The target here is a DUF600 family protein from Eubacteriales; the chain shown may be just one domain of it. The binder is a 76-residue minibinder, built mostly of helices with a short strand near its C-terminus.

Target sequence: MNLDFQDIFNELLNILPSGWENAIFMAEYTSGSYSMRCYSKESNNNYINVMKMKGISKPQVIKTYKALNDIFQKERMELVESSWYAITLKFDKNGKFSSDFDYNSHEENVLEYLEQWEQKNVL

Starting binder sequence: NDDDDDDIDILFDDENEDFDAVMNLAIALLEKYKGAEAKALLKLVKKLKKEAKTEEEKEEALEEAKEKILSMRFIN

Modelled complex:
């Protein structure tokens, strides 16, 4: 695995609110496109998409996702025969970290896939 | 330097809050692409535009469309 998770985490810190305790990030790739989402929570609150958070700079979120795409596409291009199509990262303020990779394409049902992912991981 | 990124950024300019204008721009943007994700979003955006009737529903539909489109990027 050639992903630099420290660099990924440093990028994500640009869009996490002050006081965050847990975060979940996901990226998925289809033919000709990708999408990303990041959820954050404090204490006993529910996860909230960072794009919907009060005071968040949407341009900063887009800039962060473009930077992450550069990191991910470098890895995906190096893994041509065994490339992953989605990555889920879960982490907390104390540095506990996990990653999960999906090696199956969900291009034919991408919105249903994303809804199922949200139900499993966020809601 | 893809035109698609510039079009997406223009769509979500804070000064462009007219529901019909934003939804129509989103539809026009998504119609440029042939990929399955773009087609799925196009169907969703058309549904949201058709179904939103009250100002509250329109605000919710606009936010959902912006969020989903902003999360998506096209690979050069």
């Amino acid at each position: 695995m050639n992903l630099d998770f420290q660099d990924i985490f440093n990028e994500l810190l640009n869009i996490l609110p002050s006081g965050w305790e847990n975060a979940i990030f996901m990226a998925e790739y289809t033919s000709g496109s990708y999408s990303m989402r990041c959820y954050s929570k404090e204490s006993n609150n529910n996860y909230i998409n960072v794009m919907k958070m009060k005071g968040i700079s949407k341009p900063q979120v887009i800039k962060t996702y473009k930077a992450l795409n550069d990191i991910f596409q470098k890895e995906r291009m190096e893994l041509v025969e065994s490339s992953w199509y989605a990555i889920t990262l879960k982490f907390d303020k104390n540095g506990k970290f996990s990653s999960d990779f999906d090696y199956n394409s969900h291009e034919e049902n991408v919105l249903e896939y994303l809804e199922q992912w949200e139900q499993k991981n966020v809601l | 330097n893809d035109d698609d990124d510039d079009d997406i950024d223009i769509l979500f300019d804070d000064e462009n809050e007219d529901f019909d204008a934003v939804m129509n721009l989103a539809i026009a943007l998504l119609e440029k692409y042939k990929g399955a994700e773009a087609k799925a979003l196009l169907k969703l955006v058309k549904k949201l535009k058709k179904e939103a009737k009250t100002e509250e529903e329109k605000e919710e539909a606009l936010e959902e469309a912006k969020e989903k489109i902003l999360s998506m990027r096209f690979i050069n």

The site has three parts. One is an exposed strand edge running from E28 to M36, mostly small and polar residues plus Y29 and Y34. The second is a helical surface from M51 to Q73, where greasy residues (M51, P59, I62) sit among lysines (K52, K58, K66). The third is a C-terminal helix that offers V110 and L111, with acidic E107 close by. The binder lays its own strand along the target's strand edge and sets helices 3 and 4 against the rest.

Everything below is computed, not measured: the structures are models, and each reported effect rests on how a structure prediction model rates the interface. Nobody knows yet whether any of these designs binds. Each mutant is compared with the incumbent, the best design up to that point.

## Mutant 1: E to N at position 63

Predicted binding change for E to N at position 63: none. The incumbent stays as it is. E63 sits on the binder's helix 4, where it only grazes the target's K52. N63 has no lasting contact with the target at all. The swap gives up a negative charge near a lysine, but the original touch is so light that there is probably little to lose.

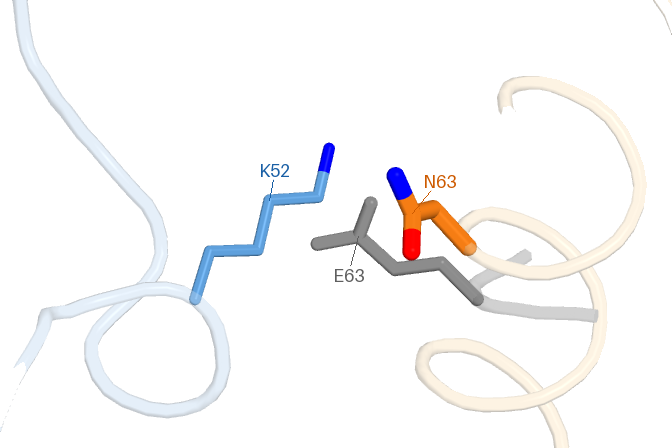
Close-up of E63N with the target's K52; the old side chain is gray, the new one orange and the target blue. Dashes in these pictures mark polar contacts in a single prediction; a bond that most other predictions lack is treated as absent in the text.

## Mutant 2: R to G at position 73

Annotation for R to G at position 73: predicted affinity-enhancing. G73 goes into the incumbent. This residue is on the binder's C-terminal strand, paired backbone to backbone with the target's Y34. R73 also rests its side chain on Y34 and I62, close to the target's K66. Glycine keeps the backbone pairing and drops everything else. Removing a positive charge from beside a lysine plausibly helps. Nearby, the binder's A36 now reaches T30 and E67 reaches M51.

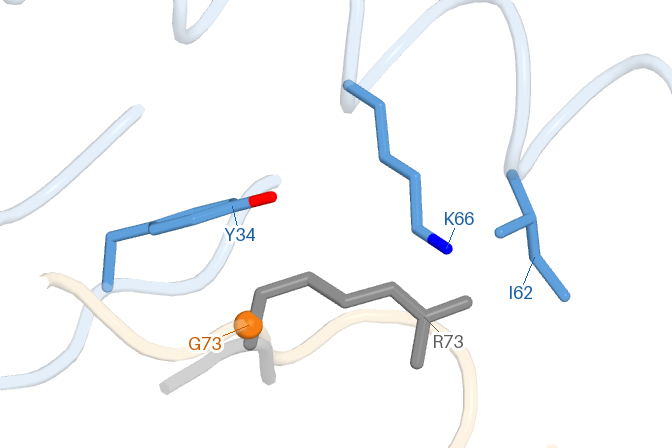
Close-up of R73G with target residues Y34, I62 and K66.

## Mutant 3: L to N at position 70

With the incumbent as the baseline, L to N at position 70 is predicted to keep affinity for the target at baseline. L70 stays. It sits on helix 4 and nestles against the target's M51, K58 and I62. N70 still touches M51 and I62 but loses K58. Asparagine is polar but uncharged, which may be why the greasy patch tolerates it. Elsewhere, the binder's D9 picks up a salt bridge with the target's K66.

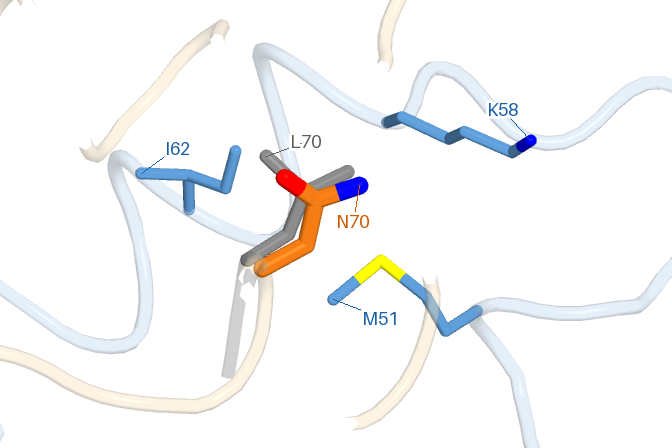
Close-up of L70N with target residues M51, K58 and I62.

## Mutant 4: G to H at position 73

Engineered into the incumbent, the G to H mutation at position 73 is predicted to loosen binding to the target. G73 stays. H73 keeps the backbone pairing with the target's Y34 and adds side-chain contact with Y34 and Y65, so on paper it gains. The neighborhood shifts, though: the binder's E37 leaves its packing against S33 and Y34 for hydrogen bonds to S33 and S35, and A36 loses T30. Perhaps the added bulk disturbs a close strand pairing.

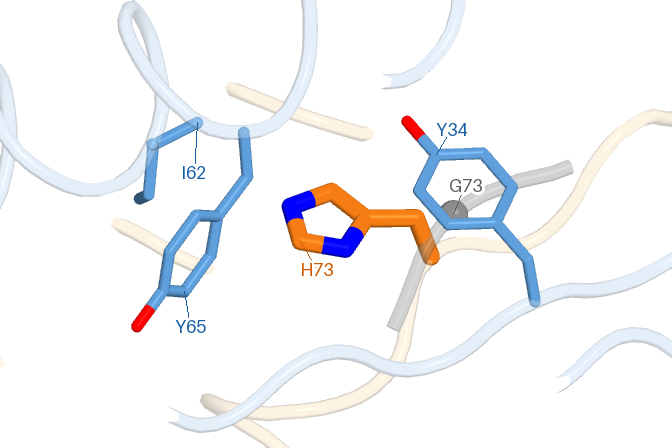
Close-up of G73H with target residues Y34, I62 and Y65.

## Mutant 5: L to K at position 70

Predicted binding change for L to K at position 70: a decrease. The incumbent keeps L70. K70 still lies against the target's M51 and I62, but its positive charge now sits close to the target's K58, where leucine simply made contact. Like charges repel, and that is the likely reason for the loss.

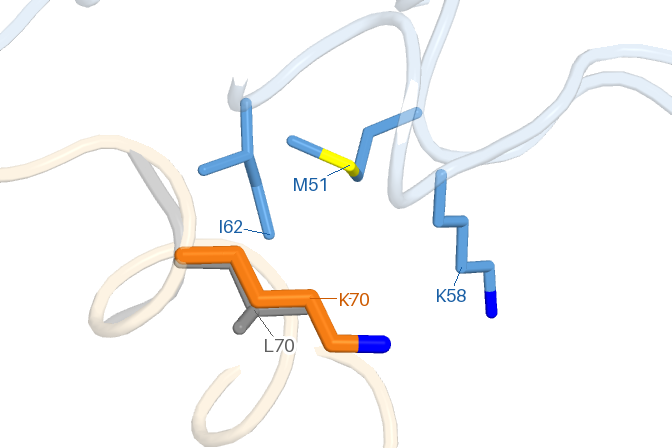
Close-up of L70K with target residues M51, K58 and I62.

## Mutant 6: M to F at position 72, G to Q at position 73, I to T at position 75

Annotation for the M72F, G73Q and I75T combination: predicted affinity-reducing. None of the three is kept. F72 goes from a light touch on the target's Y34 and S35 to broad contact with S35, V110, L111 and L114. Q73 keeps the backbone pairing with Y34 and leans on its side chain. T75 keeps its backbone bond to G32 and adds a side-chain one, but loses isoleucine's contacts with Y29, S33 and Q73. With three changes at once, this mutant can't say which one hurts.

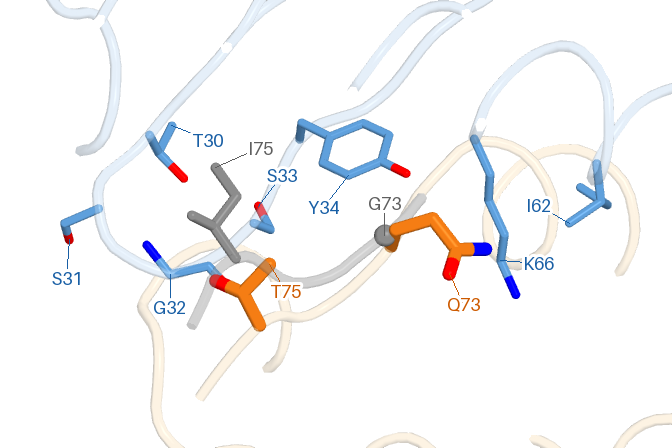
Close-up of I75T and G73Q with target residues T30, S31, G32, S33, Y34, I62 and K66.

## Mutant 7: G to Q at position 73

With the incumbent as the baseline, G to Q at position 73 is predicted to lower affinity for the target, and by a large margin. G73 stays. Tested alone, Q73 holds the backbone pairing with the target's Y34 and adds contact with its side chain, yet fares very badly. Glutamine is neutral, so repulsion from K66 can't be the cause. As with histidine, the binder's E37 trades its packing on S33 and Y34 for hydrogen bonds to S33 and S35. The shared feature is a side chain where glycine has none.

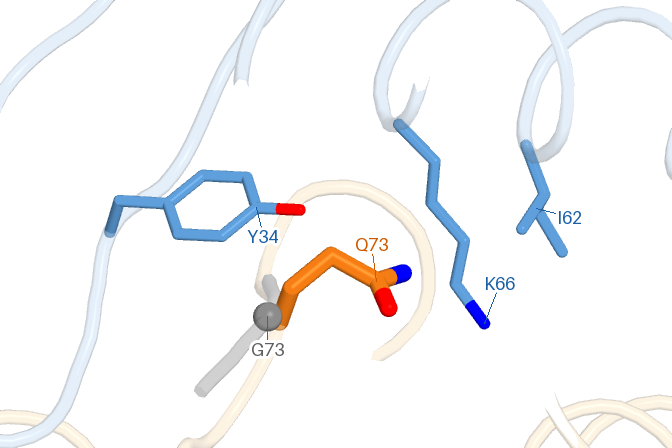
Close-up of G73Q with target residues Y34, I62 and K66.

## Mutant 8: L to D at position 70

Engineered into the incumbent, the L to D mutation at position 70 is predicted to loosen binding to the target. L70 stays. D70 forms a salt bridge with the target's K58, the attractive counterpart of lysine's clash, but it loses I62 and keeps only M51. The binder's S71 also drops its side-chain hydrogen bond to the backbone of M36. A charged group against a greasy patch probably costs more than the salt bridge returns.

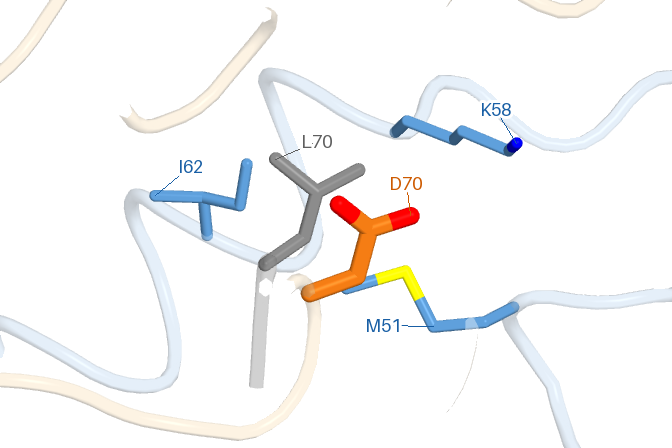
Close-up of L70D with target residues M51, K58 and I62.

## Mutant 9: L to I at position 70

Predicted binding change for L to I at position 70: a decrease. L70 stays. The contacts don't explain this one. I70 touches the same three target residues as leucine (M51, K58 and I62), and the binder's E37 even gains hydrogen bonds to T30 and S33. Isoleucine is just as greasy but branches closer to the backbone, so shape may matter here.

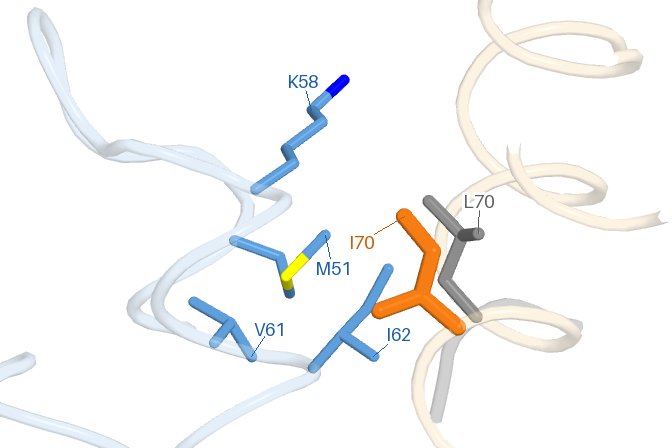
Close-up of L70I with target residues M51, K58, V61 and I62.

## Mutant 10: L to K at position 41

Annotation for L to K at position 41: predicted affinity-neutral. The incumbent keeps L41. This helix 3 residue lightly brushes the target's L111. K41 makes fuller contact with L111, but its positive charge comes close to the target's own R37. The gain and the repulsion may roughly cancel. The binder's E37 also rearranges, adding hydrogen bonds to the target's T30 and S35 and losing its packing on S33 and Y34.

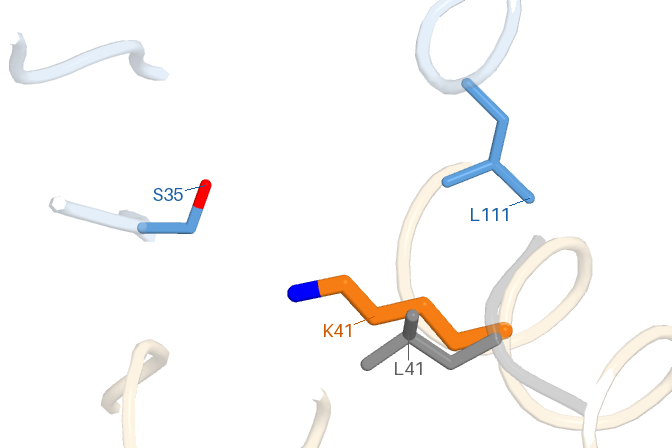
Close-up of L41K with target residues S35 and L111.

## Mutant 11: E to R at position 37

With the incumbent as the baseline, E to R at position 37 is predicted to raise affinity for the target. R37 joins the incumbent. On the binder's helix 3, E37 faces the strand edge, resting on the target's S33 and Y34 with its negative charge close to E28. R37 reverses that charge and forms a salt bridge with E28, which is the likely benefit. It also hydrogen-bonds to T30, S33 and S35 and reaches V110.

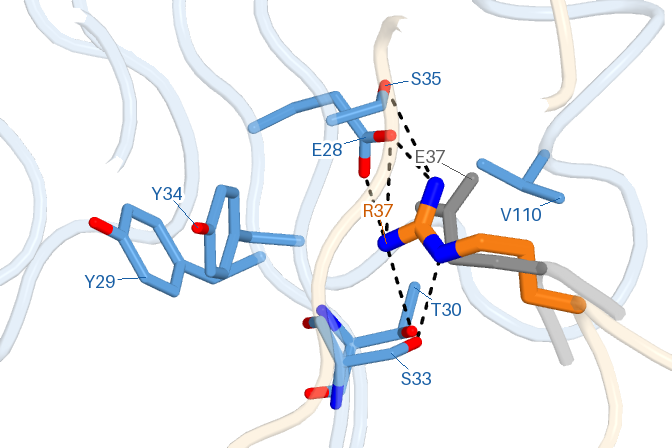
Close-up of E37R with target residues E28, Y29, T30, S33, Y34, S35 and V110.

## Mutant 12: F to I at position 74

Engineered into the incumbent, the F to I mutation at position 74 is predicted to tighten binding to the target. I74 is carried forward. Phenylalanine on the C-terminal strand rests against the target's S33; isoleucine makes only faint contact with G32, S33 and Y34. The binder's R37 loses some hydrogen bonds, to S35 and to the backbone of S33, while now resting against S35. These contacts don't account for the gain.

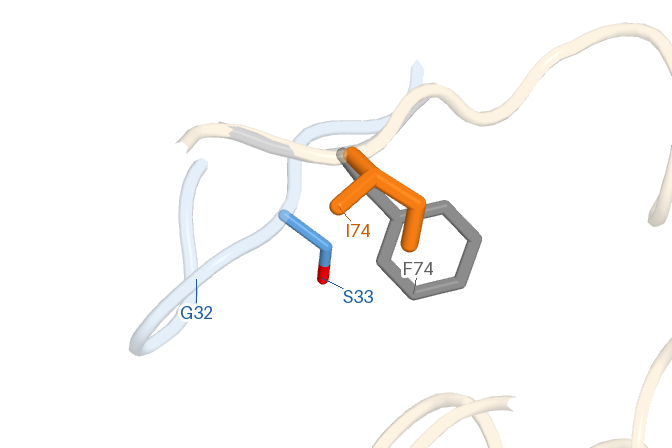
Close-up of F74I with target residues G32 and S33.

## Mutant 13: D to S at position 9

Predicted binding change for D to S at position 9: none. D9 stays. On helix 1, this aspartate lies against the target's I62, and serine loses that contact without replacing it. An acidic residue gains little from a greasy neighbor, so the contact is probably worth little.

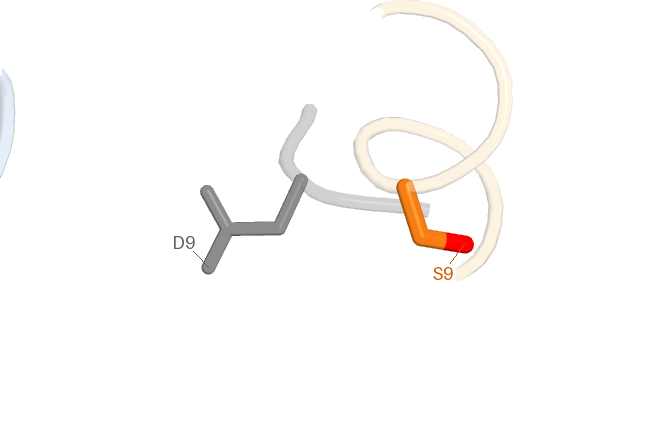
Close-up of D9S, with the old binder laid onto the new pose and no target residue close enough to be drawn.

## Mutant 14: R to L at position 37

Annotation for R to L at position 37: predicted affinity-reducing. R37 stays. Leucine touches the target's S35 and V110, but gives up the salt bridge with E28, the hydrogen bonds to T30 and S33, and the contact with Y34. Leucine can't offer charge or hydrogen bonds to this polar strand edge, which likely explains the drop. The binder's E67 gains a salt bridge with the target's K52, evidently not enough to compensate.

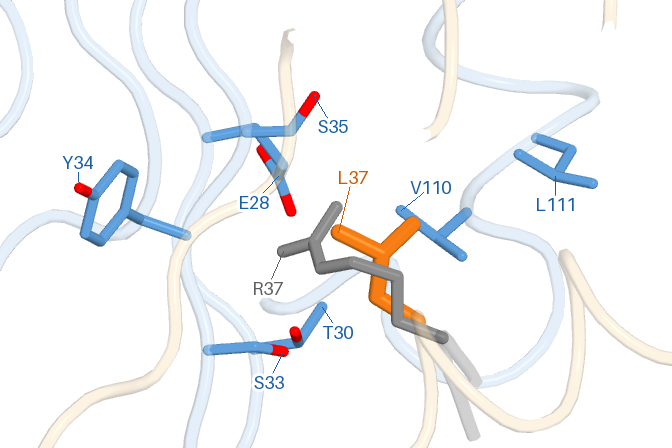
Close-up of R37L with target residues E28, T30, S33, Y34, S35, V110 and L111.

## Mutant 15: R to K at position 37

With the incumbent as the baseline, R to K at position 37 is predicted to lower affinity for the target, and the drop is large. R37 stays. This is a surprise, because K37 keeps the salt bridge with the target's E28 and the hydrogen bonds to T30 and S33, and adds one to the backbone of Y34. It does lose its packing against S33, Y34 and S35, and the binder's I75 loses Y34 too. A positive charge alone evidently doesn't satisfy this spot, but the contacts don't fully explain so big a fall.

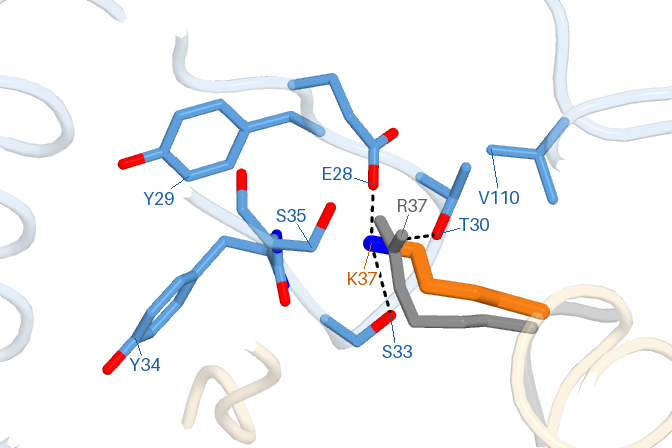
Close-up of R37K with target residues E28, Y29, T30, S33, Y34, S35 and V110.

## Mutant 16: R to Y at position 37, A to F at position 40, L to I at position 70

Engineered into the incumbent, the R37Y, A40F and L70I mutations together are predicted to loosen binding to the target by a wide margin. All three are dropped. Y37 loses the salt bridge with the target's E28 and leans on S35, V110, L111 and L114, with only its backbone bonding to T30 and S33. F40 spreads over E107, E108, V110 and L111, where alanine touched L111 alone. I70 meets M51, K58 and I62. More greasy contact doesn't rescue the design, and the blame can't be divided among the three.

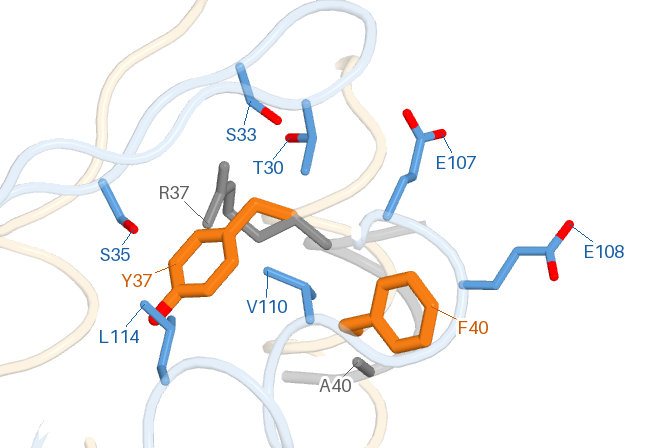
Close-up of R37Y and A40F with target residues T30, S33, S35, E107, E108, V110 and L114.

## Mutant 17: F to A at position 12, E to K at position 31, A to P at position 38

Predicted binding change for F12A, E31K and A38P together: an increase. All three enter the incumbent. Only position 12, on helix 1, meets the target: F12 grazes K58, while A12 settles against P59. Positions 31 and 38, on helices 2 and 3, have no lasting target contact before or after. Elsewhere, the binder's R37 regains V110. The contacts don't show which mutation matters, so the credit stays with the set.

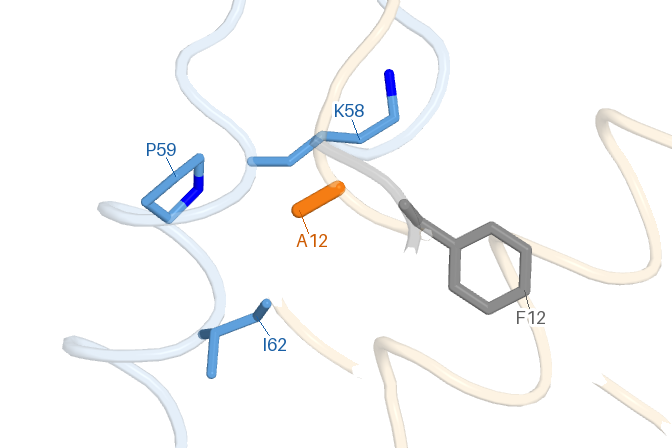
Close-up of F12A with target residues K58, P59 and I62.

## Mutant 18: E to T at position 17, E to D at position 55, I to L at position 75

Annotation for the E17T, E55D and I75L combination: predicted affinity-neutral. The incumbent is unchanged. Positions 17 and 55 don't meet the target in either version. L75, in the C-terminal loop, keeps isoleucine's contacts with the target's Y29, G32, S33 and Y34, along with the backbone pairing to G32, and adds Q73. One greasy side chain replaces another of the same size, so little change is unsurprising.

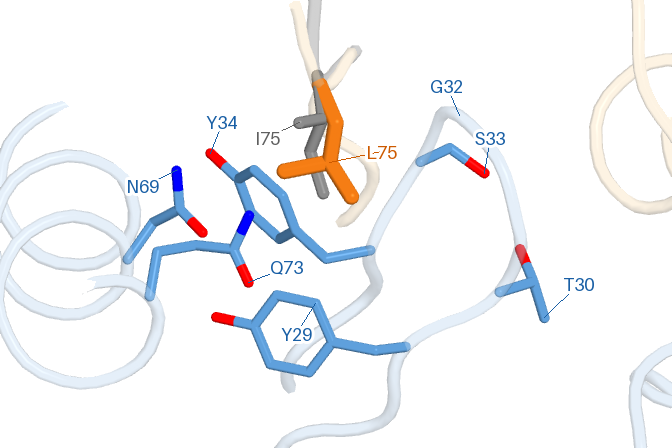
Close-up of I75L with target residues Y29, T30, G32, S33, Y34, N69 and Q73.

## Mutant 19: I to L at position 75

With the incumbent as the baseline, I to L at position 75 on its own is predicted to keep affinity for the target at baseline. I75 stays. The contacts at this position match those in the previous combination, Q73 included. Around it, the binder's K68 gains L111 and L114 while L41 loses L111. The two residues look interchangeable here.

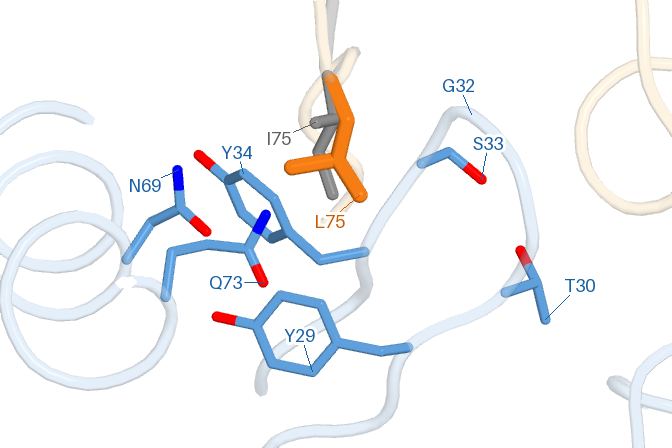
Close-up of I75L with target residues Y29, T30, G32, S33, Y34, N69 and Q73.

## Where the design ends up

The best design overall is the incumbent from mutant 17. It carries R73G, E37R, F74I, F12A, E31K and A38P, and it is predicted to bind far better than the starting design, with a confidently modelled interface.

Final binder sequence: NDDDDDDIDILADDENEDFDAVMNLAIALLKKYKGARPKALLKLVKKLKKEAKTEEEKEEALEEAKEKILSMGIIN

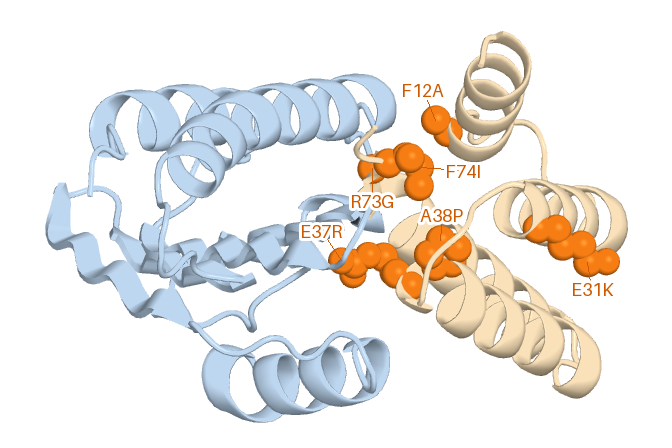
The whole final complex, with the target in pale blue, the binder in pale orange and the side chains that differ from the start as orange spheres.

## What this target wants from a binder

At position 37, facing the target's strand edge, the predictions favor arginine. It pairs with E28, hydrogen-bonds to T30 and S33, and still rests against the strand. Glutamate puts like charges together, leucine loses the polar contacts, and lysine falls far short despite its matching charge. Tyrosine fails only in a combination, so its own effect is unknown.

At position 73, they favor glycine. The backbone pairing with Y34 survives in every variant, but arginine, histidine and glutamine all do worse than no side chain. Extra contact with Y34 is no guide to success here.

At position 70, against M51, K58 and I62, leucine is the safe choice. Asparagine is tolerated, so the spot isn't strictly greasy, but either charge hurts, and so does isoleucine, for reasons the contacts leave open.

At position 75, over Y29, G32, S33 and Y34, isoleucine and leucine serve equally well. Threonine appears only in a losing combination that includes the harmful Q73, so it remains unjudged. At position 74, isoleucine is favored over phenylalanine without a clear reason.

Positions 9, 41 and 63 look forgiving to the changes tried. The gain from positions 12, 31 and 38 belongs to the trio until they are tested separately. In the final model, E67 also engages N49 and K52, S71 pairs with M36, and A40, L41 and L44 cover L111. E67, S71 and L44 are never varied, so their importance is a reading of the model, not a tested result.

Overall, the predictions favor a positive, hydrogen-bonding arginine toward E28, a bare backbone beside Y34, and a well-shaped greasy residue over M51 and I62. They warn against like charges near E28 or K58, and against adding bulk just to collect contacts.